Biochemist: What is the target, and where is the site?

Structural biologist: It is a protein from Asaia annotated as biotin synthase, possibly just one domain. The site combines helical surface with neighbouring loops. All structures and changes in binding here are predictions, not measurements.

Biochemist: The target sequence is: MKLVFMHGWSFDHSFWAPLLAVLGPCDALCLDHGYTGAAQLEALPDEDFIAIGHSAGVLWFLNRDLPHCRGMIAFNGFARFSQSEDFAPGIPRRVLTRMQTKLHEAPASVVTPFRQQFTPFLPCSATLDGKALEQGLAELIDADGRPNARNRGETLLAVQGSHDPLVSSALHEASFATNRRLTLEGGHLLPQTAPQACADLIHDALRGWA

The starting minibinder is: RRRDEDFEFFMEFFKEFLDDEDLYEELLRLFDSRYRAPDGDVDEDDFEGFFVLIRFFLRLFLDDDLDER

Predicted complex (target, then binder):
């Protein structure tokens, strides 16, 4: 069974390194949006796979067709980010518009404080790709993956951090109302801070969704 | 009770500083949905997340040279 990983906004494929180290040998494809270096966006597998997303990476999976996806694990993820008439716990659209303006002017002025919300703070020393970041932010603003999350039912496991300031319980529950939900001790960076617990969930999924 | 007073203080500060009534109403709607229990009290555990999130929002609306560093 192939595993396909997608990192969150402003991060890159190296985000998964602590998790992969404890997960052991596996058939892993780690996609990369190119926010901090070269992009590695290739066609999704034409064979069965499990999708594993972090944060905005979950929304990315939920915003597209996944014909061979046997299941999904959402670490600190959401099916919708932006506030709307029927999604009160989302980030206000005026805040998102302000993020767009500052991002266009100076990408680091948004990325640094965005990452400073999370524990541990992971500073970005790489050159930021403003265009890639703008595209990722546009998806955060526009996408609604709740229908696709609903359609997956029990084949989507959504994992919340107990102290996640971005993905609160309200956002988590509103995103994944009909899915399996779990809370782990930690913040927004569960694959970094609790890599063994995340690996155990992946191994369980490999046994159950294979 | 003290969590309610801290929330009201922050929202009042946010309103006066940003001078944007529509944003204030959006923020109020966000906080009511995330941090206010069905009985109207602020959930203490979720409220720590409020301060982290509001600090991020403030950094977006303030000029970087207000950082004093």
């Amino acid at each position: 069974m192939k595993l396909v990983f997608m990192h969150g906004w402003s991060f890159d494929h190296s985000f998964w390194a602590p998790l992969l180290a404890v997960l052991g040998p596996c058939d892993a494809l780690c996609l990369d949006h190119g926010y901090t270096g070269a992009a590695q966006l290739e066609a999704l597998p034409d064979e069965d796979f499990i999708a594993i997303g972090h944060s905005a990476g979950v929304l990315w999976f939920l915003n597209r067709d996944l014909p061979h996806c046997r299941g999904m694990i959402a670490f600190n993820g959401f099916a919708r980010f932006s506030q709307s008439e029927d999604f009160a716990p989302g980030i206000p659209r005026r805040v998102l518009t302000r993020m767009q303006t500052k991002l266009h002017e100076a990408p680091a002025s948004v990325v640094t404080p965005f990452r400073q919300q999370f524990t541990p703070f992971l500073p970005c020393s790489a050159t930021l790709d403003g265009k890639a970041l703008e595209q990722g932010l546009a998806e955060l603003i526009d996408a609604d993956g709740r229908p696709n999350a609903r359609n997956r039912g029990e084949t989507l496991l959504a994992v919340q951090g107990s102290h996640d300031p971005l993905v609160s319980s309200a956002l988590h529950e509103a995103s994944f109302a009909t899915n399996r939900r779990l809370t782990l001790e930690g913040g927004h960076l569960l694959p970094q801070t609790a890599p063994q617990a995340c690996a155990d969930l992946i191994h369980d999924a490999l046994r159950g969704w294979a | 009770r003290r969590r309610d007073e801290d929330f009201e203080f922050f929202m009042e500060f946010f309103k006066e500083f940003l001078d944007d009534e529509d944003l204030y109403e959006e923020l109020l709607r966000l906080f009511d949905s995330r941090y206010r229990a069905p009985d109207g009290d602020v959930d203490e555990d979720d409220f720590e997340g409020f301060f982290v999130l509001i600090r991020f929002f403030l950094r977006l609306f303030l000029d970087d040279d207000l950082d004093e560093r």

How do they meet?

Structural biologist: Binder helix 2 follows the target's loop from Q83 to P92, while helix 3 covers a largely nonpolar patch including V95, M99 and F114. Residues numbered above 69 are always the target's. Each candidate is compared with the template, the best design so far.

Biochemist: What happens with L23I, R29K and L53N?

Structural biologist: L23 rests against the target's R94, R29 hydrogen-bonds to the S84 and E85 backbones, and L53 touches I91. The candidate is predicted to destabilize the complex greatly. I23 keeps its contact, but K29 loses E85, and N53 trades I91 for a hydrogen bond to the P165 backbone. Either loss could matter.

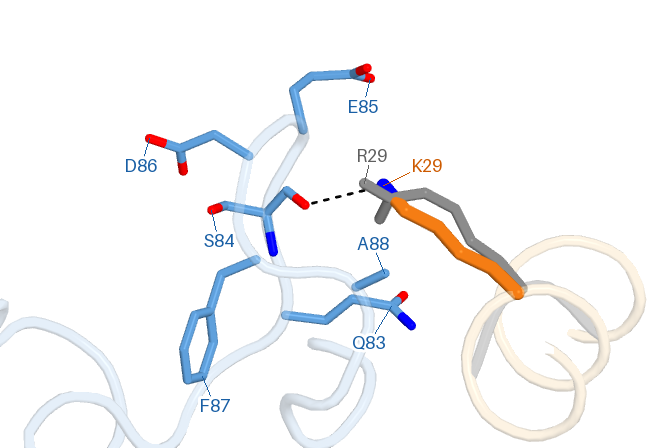
R29K near Q83, S84, E85 and A88, with the old side chain gray, the new one orange and target residues blue. Each close-up shows one of several predicted models, with close polar atoms joined by dashes; the text counts only contacts that most of the models share.

Biochemist: And L27Y, F56L and L62A?

Structural biologist: L27 grazes P92, F56 nestles among M99, P113, F114 and Q117, and L62 has no lasting contact. The modelled interface deteriorates severely. The binder cannot be placed reliably, so new contacts are unknown. Losing the broad aromatic ring is one suspect.

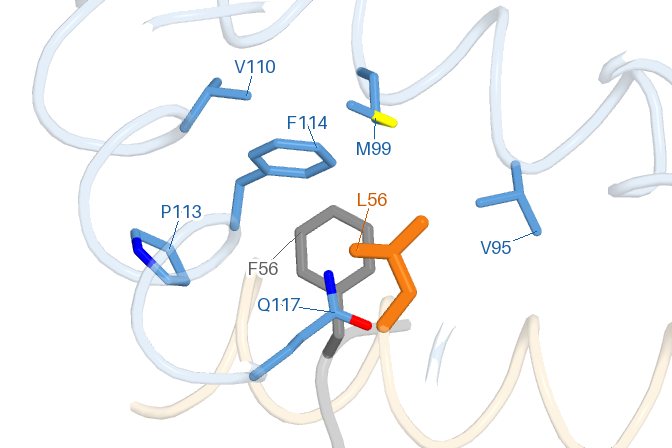
F56L with the target's M99, P113, F114 and Q117.

Biochemist: How about E26R, F56H and L60P?

Structural biologist: E26 makes a backbone hydrogen bond with Q83 and touches P92 and R94. Beside F56 and its pocket, L60 meets M99 and V110 and makes a backbone hydrogen bond with R98. This set is predicted to be very damaging. No dependable pose emerges; proline may distort helix 3, and histidine is polar for that pocket.

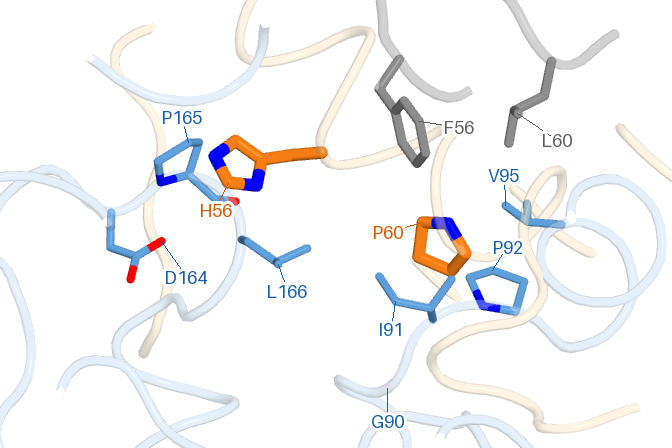
F56H and L60P laid onto the template's pose, with the target's I91, P92, V95 and P165.

Biochemist: What if E26R comes with S33G and R34Q?

Structural biologist: E26 lies by Q83, P92 and R94. S33 hydrogen-bonds to the A88 backbone, and R34 to those of P89 and L166. Here the modelled interface deteriorates sharply. R26 loses R94, G33 only brushes A170, and Q34 bonds to S168 instead. Helix 2 probably loses anchorage on the loop, and glycine may also loosen the helix.

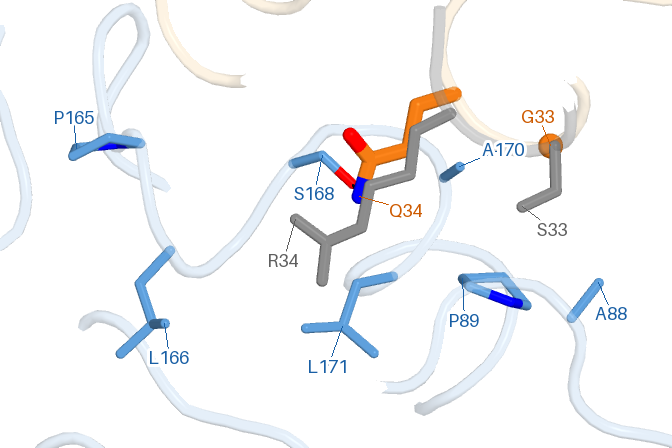
R34Q and S33G near the target's A88, P89, L166 and S168.

Biochemist: What do D46F, V52D and F61P do?

Structural biologist: D46 skims S169, V52 sits against Q117 and P165, and F61 against V95 and R98. They are predicted to destabilize the complex severely. The binder's position becomes uncertain, plausibly because of a charge in a packed spot or a proline in the helix.

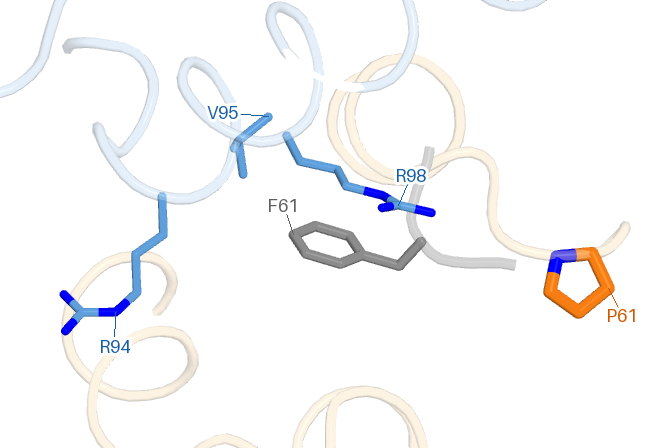
F61P laid onto the template's pose, beside the target's R94, V95 and R98.

Biochemist: And D22W, L30N and F61Y?

Structural biologist: D22 touches R94, L30 covers P89 and P92, and F61 meets V95 and R98. The combination is predicted to be highly damaging. N30 bonds to the A88 and G90 backbones, but W22 scarcely reaches R94, Y61 loses V95, and the hydrogen bonds of E26 and R29 disappear. The new bonds apparently fail to compensate.

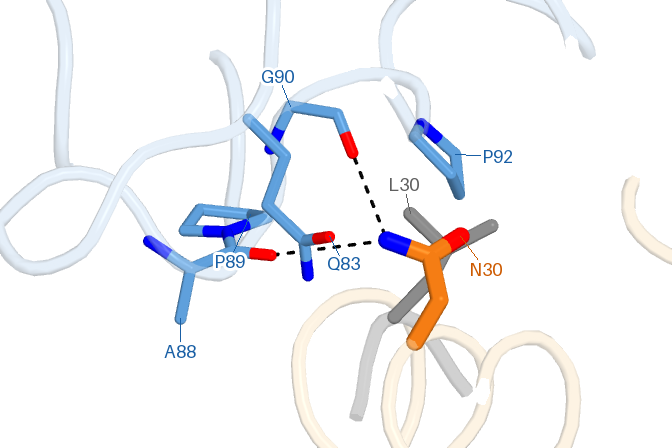
L30N beside the target's A88, P89, G90 and P92.

Biochemist: How do G49M, L53V and L60N fare?

Structural biologist: G49 is just within reach of P165, L53 contacts I91, and L60 contacts R98, M99 and V110. The modelled interface deteriorates. M49 gains H163 and P165, V53 turns to P165 and L166, and N60 keeps the R98 bond but leaves M99 and V110 for R98 and K102. Lost nonpolar contact may outweigh the gains.

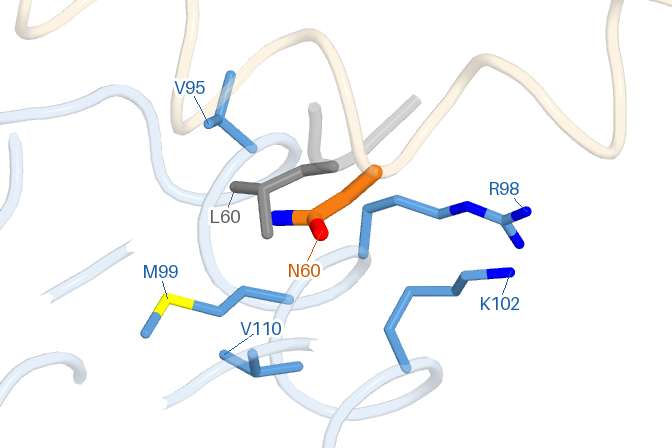
L60N among the target's R98, M99, K102 and V110.

Biochemist: What about D22W, L23F and F57M?

Structural biologist: D22 and L23 both adjoin R94, while F57 spans I91, P92 and V95. These are predicted to destabilize the complex. W22 retains R94, F23 loses it, and M57 keeps only V95. With the E26 bond to Q83 and the R29 bond to S84 also gone, helix 2 may be less well seated.

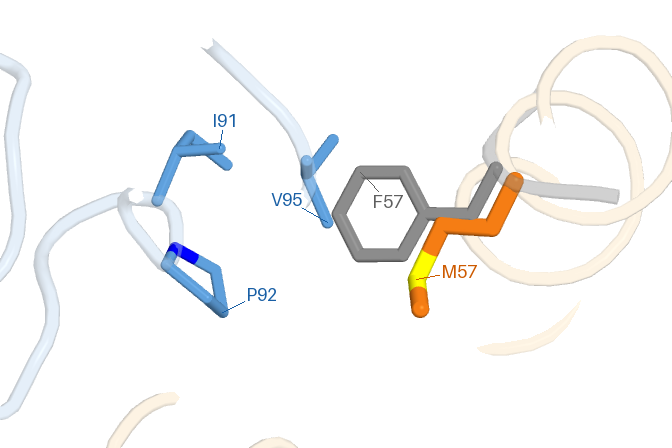
F57M with the target's I91, P92 and V95.

Biochemist: And L23I, F56L and L62F?

Structural biologist: L23 leans on R94, F56 fills its pocket, and L62 makes no regular contact. This is predicted to be damaging. I23 still meets R94 and F62 finds no partner, while L56 keeps P113 and Q117 but loses M99 and F114. Leucine seems too small there, though its effect is not isolated.

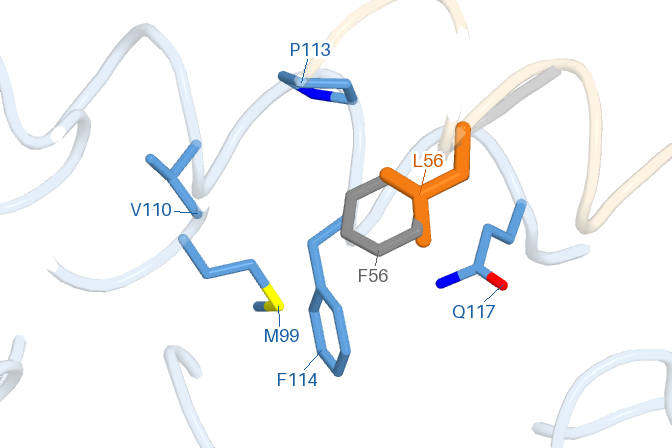
F56L facing the target's M99, P113, F114 and Q117.

Biochemist: What comes of L30Y, L60K and L62K?

Structural biologist: L30 lies over P89 and P92, L60 by R98, M99 and V110, and L62 is essentially free. The modelled interface deteriorates drastically, leaving no trustworthy pose. Tyrosine may crowd the loop, and the lysines bring positive charge near the target's R98 and K102.

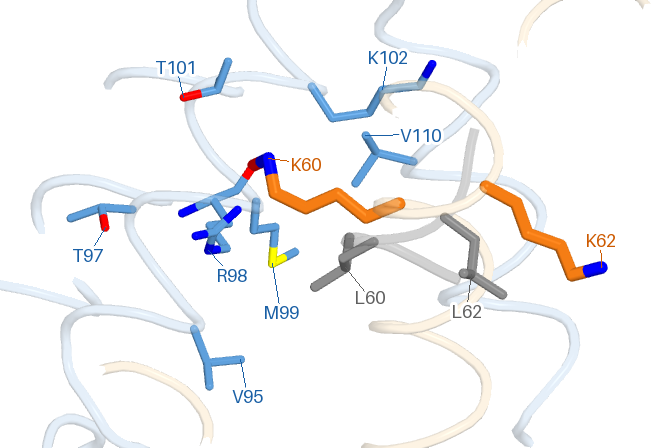
L60K and L62K near the target's R98, M99, K102 and V110.

Biochemist: How about E26K, F57L and F61Y?

Structural biologist: E26 contacts Q83, P92 and R94; F57 contacts I91, P92 and V95; F61 contacts V95 and R98. The set is predicted to be tolerated, with no real change, and the template stays. K26 keeps Q83 and P92, L57 only V95, and Y61 only R98. New contacts of L27 with P92 and L30 with I91 may offset the losses.

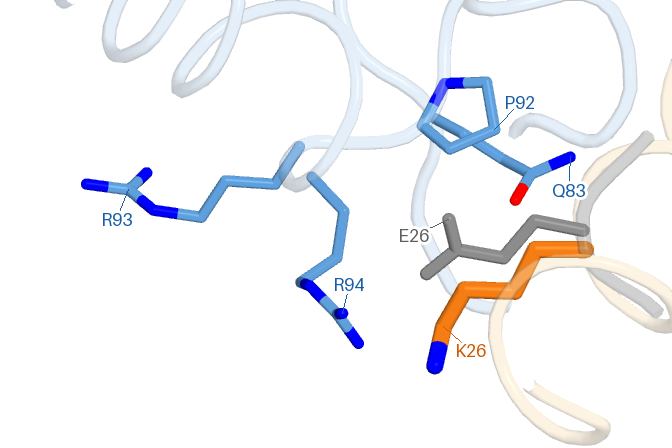
E26K beside the target's Q83, P92 and R94.

Biochemist: And D22K, L30R and D46F?

Structural biologist: D22 borders R94, L30 sits on P89 and P92, and D46 hardly reaches S169. A large destabilization of the complex is predicted. No binding arrangement is convincing. Arginine may be too long for the loop, and K22 may repel R94.

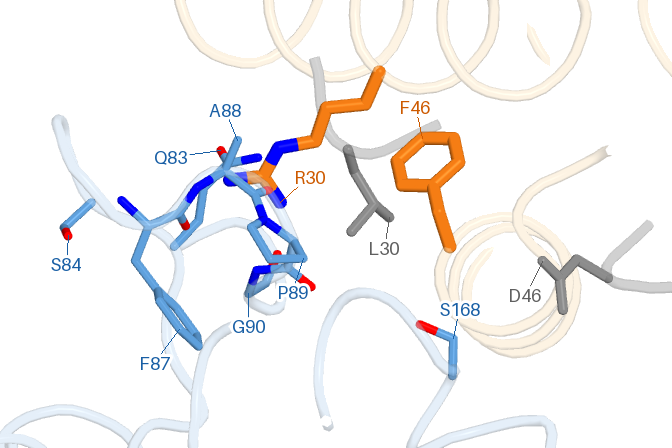
L30R and D46F laid onto the template's pose, with the target's A88, P89, G90 and S168.

Biochemist: What happens with E26D, L27V and L30S?

Structural biologist: E26 meets Q83, P92 and R94, L27 brushes P92, and L30 covers P89 and P92. The modelled interface improves, and this becomes the template. D26 keeps Q83 and P92, V27 lightly touches P92 and V95, and S30 hydrogen-bonds to the P89 and G90 backbones, although S33 loses its A88 bond. Serine may fit this loop more closely than the larger asparagine did, but the credit belongs to the whole set.

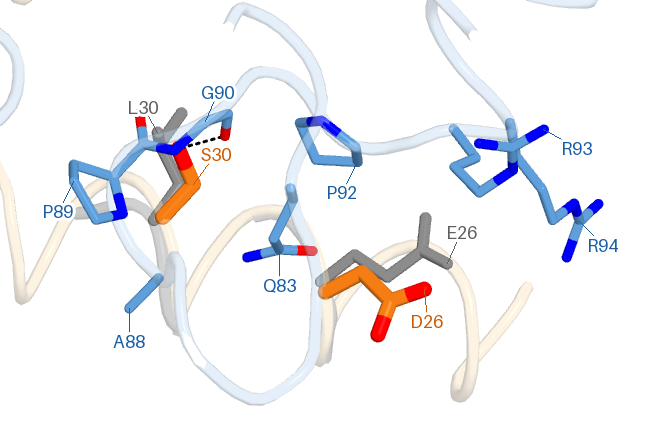
L30S and E26D along the target's Q83, P89, G90 and P92.

Biochemist: From there, what do D22E, V27I and G49A do?

Structural biologist: All three positions make marginal contact: D22 with R94, V27 with P92 and V95, and G49 with P165. The mutations are predicted to be advantageous and are carried into the template. E22 remains peripheral, while I27 settles against V95 and A49 against P165. The added methyl groups probably fill small gaps, and alanine suits a helix better than glycine.

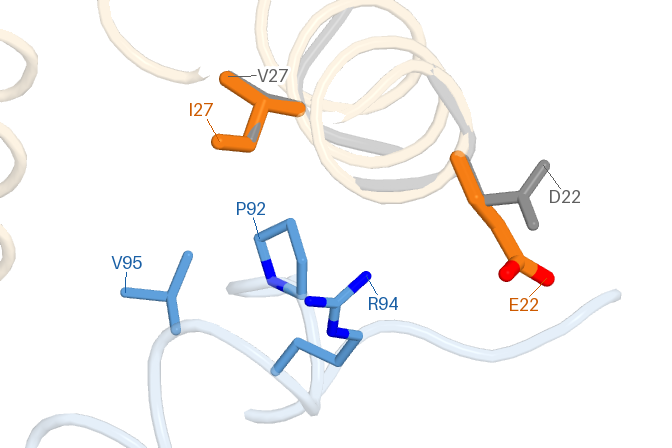
V27I and D22E near the target's P92, R94 and V95.

Biochemist: And L53F, F56M and L62G?

Structural biologist: L53 touches I91, F56 occupies its pocket, and L62 now grazes R98 and K102. These are predicted to be severely damaging. F53 adds V95, but M56 loses M99 and G62 has no lasting contact. F57 also leaves I91, and R29 loses its backbone partners, so the bulkier F53 may displace its neighbours.

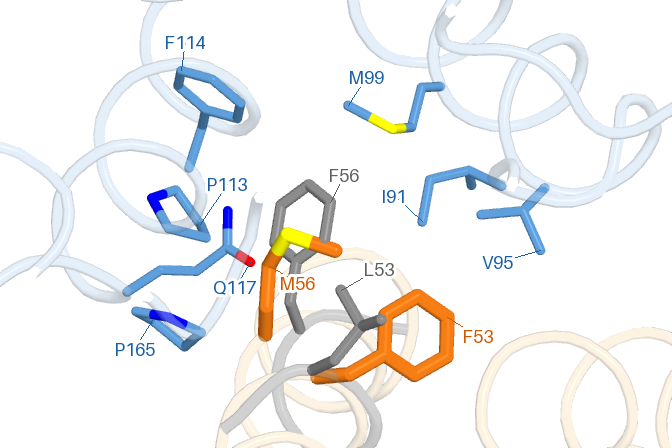
F56M and L53F among the target's I91, V95, M99 and F114.

Biochemist: What about E16A, D45K and V52A?

Structural biologist: E16, in helix 1, has no persistent contact, D45 skims H163, and V52 rests on Q117 and P165. The modelled interface deteriorates. A16 stays free, K45 only brushes S162, H163 and S169, and A52 nearly loses both partners, probably leaving a gap.

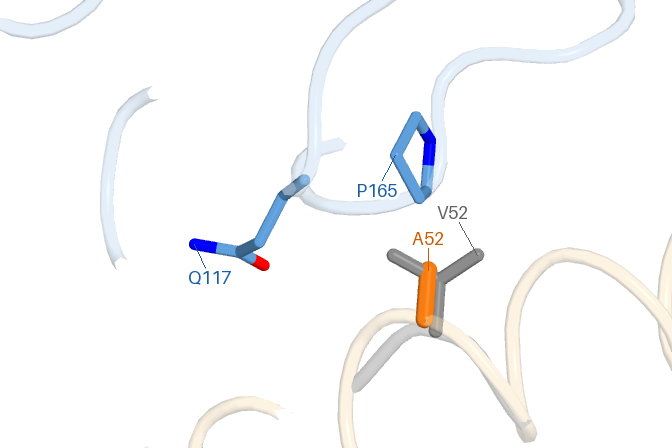
V52A with the target's Q117 and P165.

Biochemist: Which design is best overall?

Structural biologist: The one carrying D22E, E26D, L27I, L30S and G49A. It is predicted to bind far better than the start, with a confidently modelled interface.

Its sequence is: RRRDEDFEFFMEFFKEFLDDEELYEDILRSFDSRYRAPDGDVDEDDFEAFFVLIRFFLRLFLDDDLDER

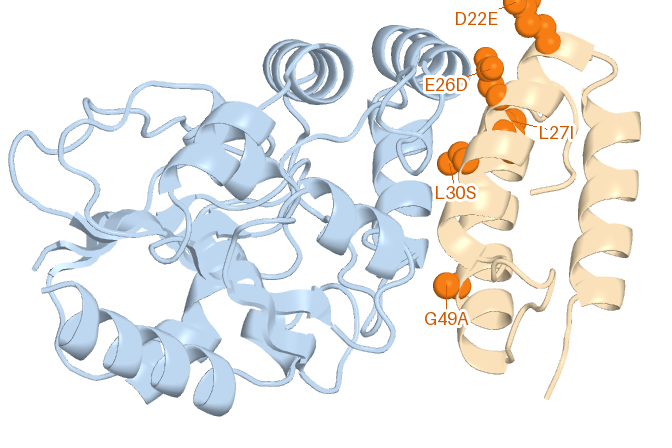
The whole final complex, target pale blue and binder pale orange, with side chains that differ from the start as orange spheres.

Biochemist: So what does this target want from a binder?

Structural biologist: Mutations always come in groups, so preferences at single positions are inferences. On helix 3, the predictions favor a nonpolar face: aromatic F56 against M99 and F114, L53 on I91, L60 on M99, and V52 and small A49 against P165. F57 and F61 cover V95, though leucine and tyrosine there are tolerated in one combination.

On helix 2, they favor hydrogen bonds to the target's loop backbones, from small S30 and the long arginines R29 and R34, with D26 by Q83 and nonpolar I27 on V95. At the edges, the binder's D20 and D64 form salt bridges with R94 and K102, although neither is varied. The predictions disfavor prolines in helix 3, polar or charged residues on its nonpolar face, smaller side chains at 52 or 56, and bulky ones at 30.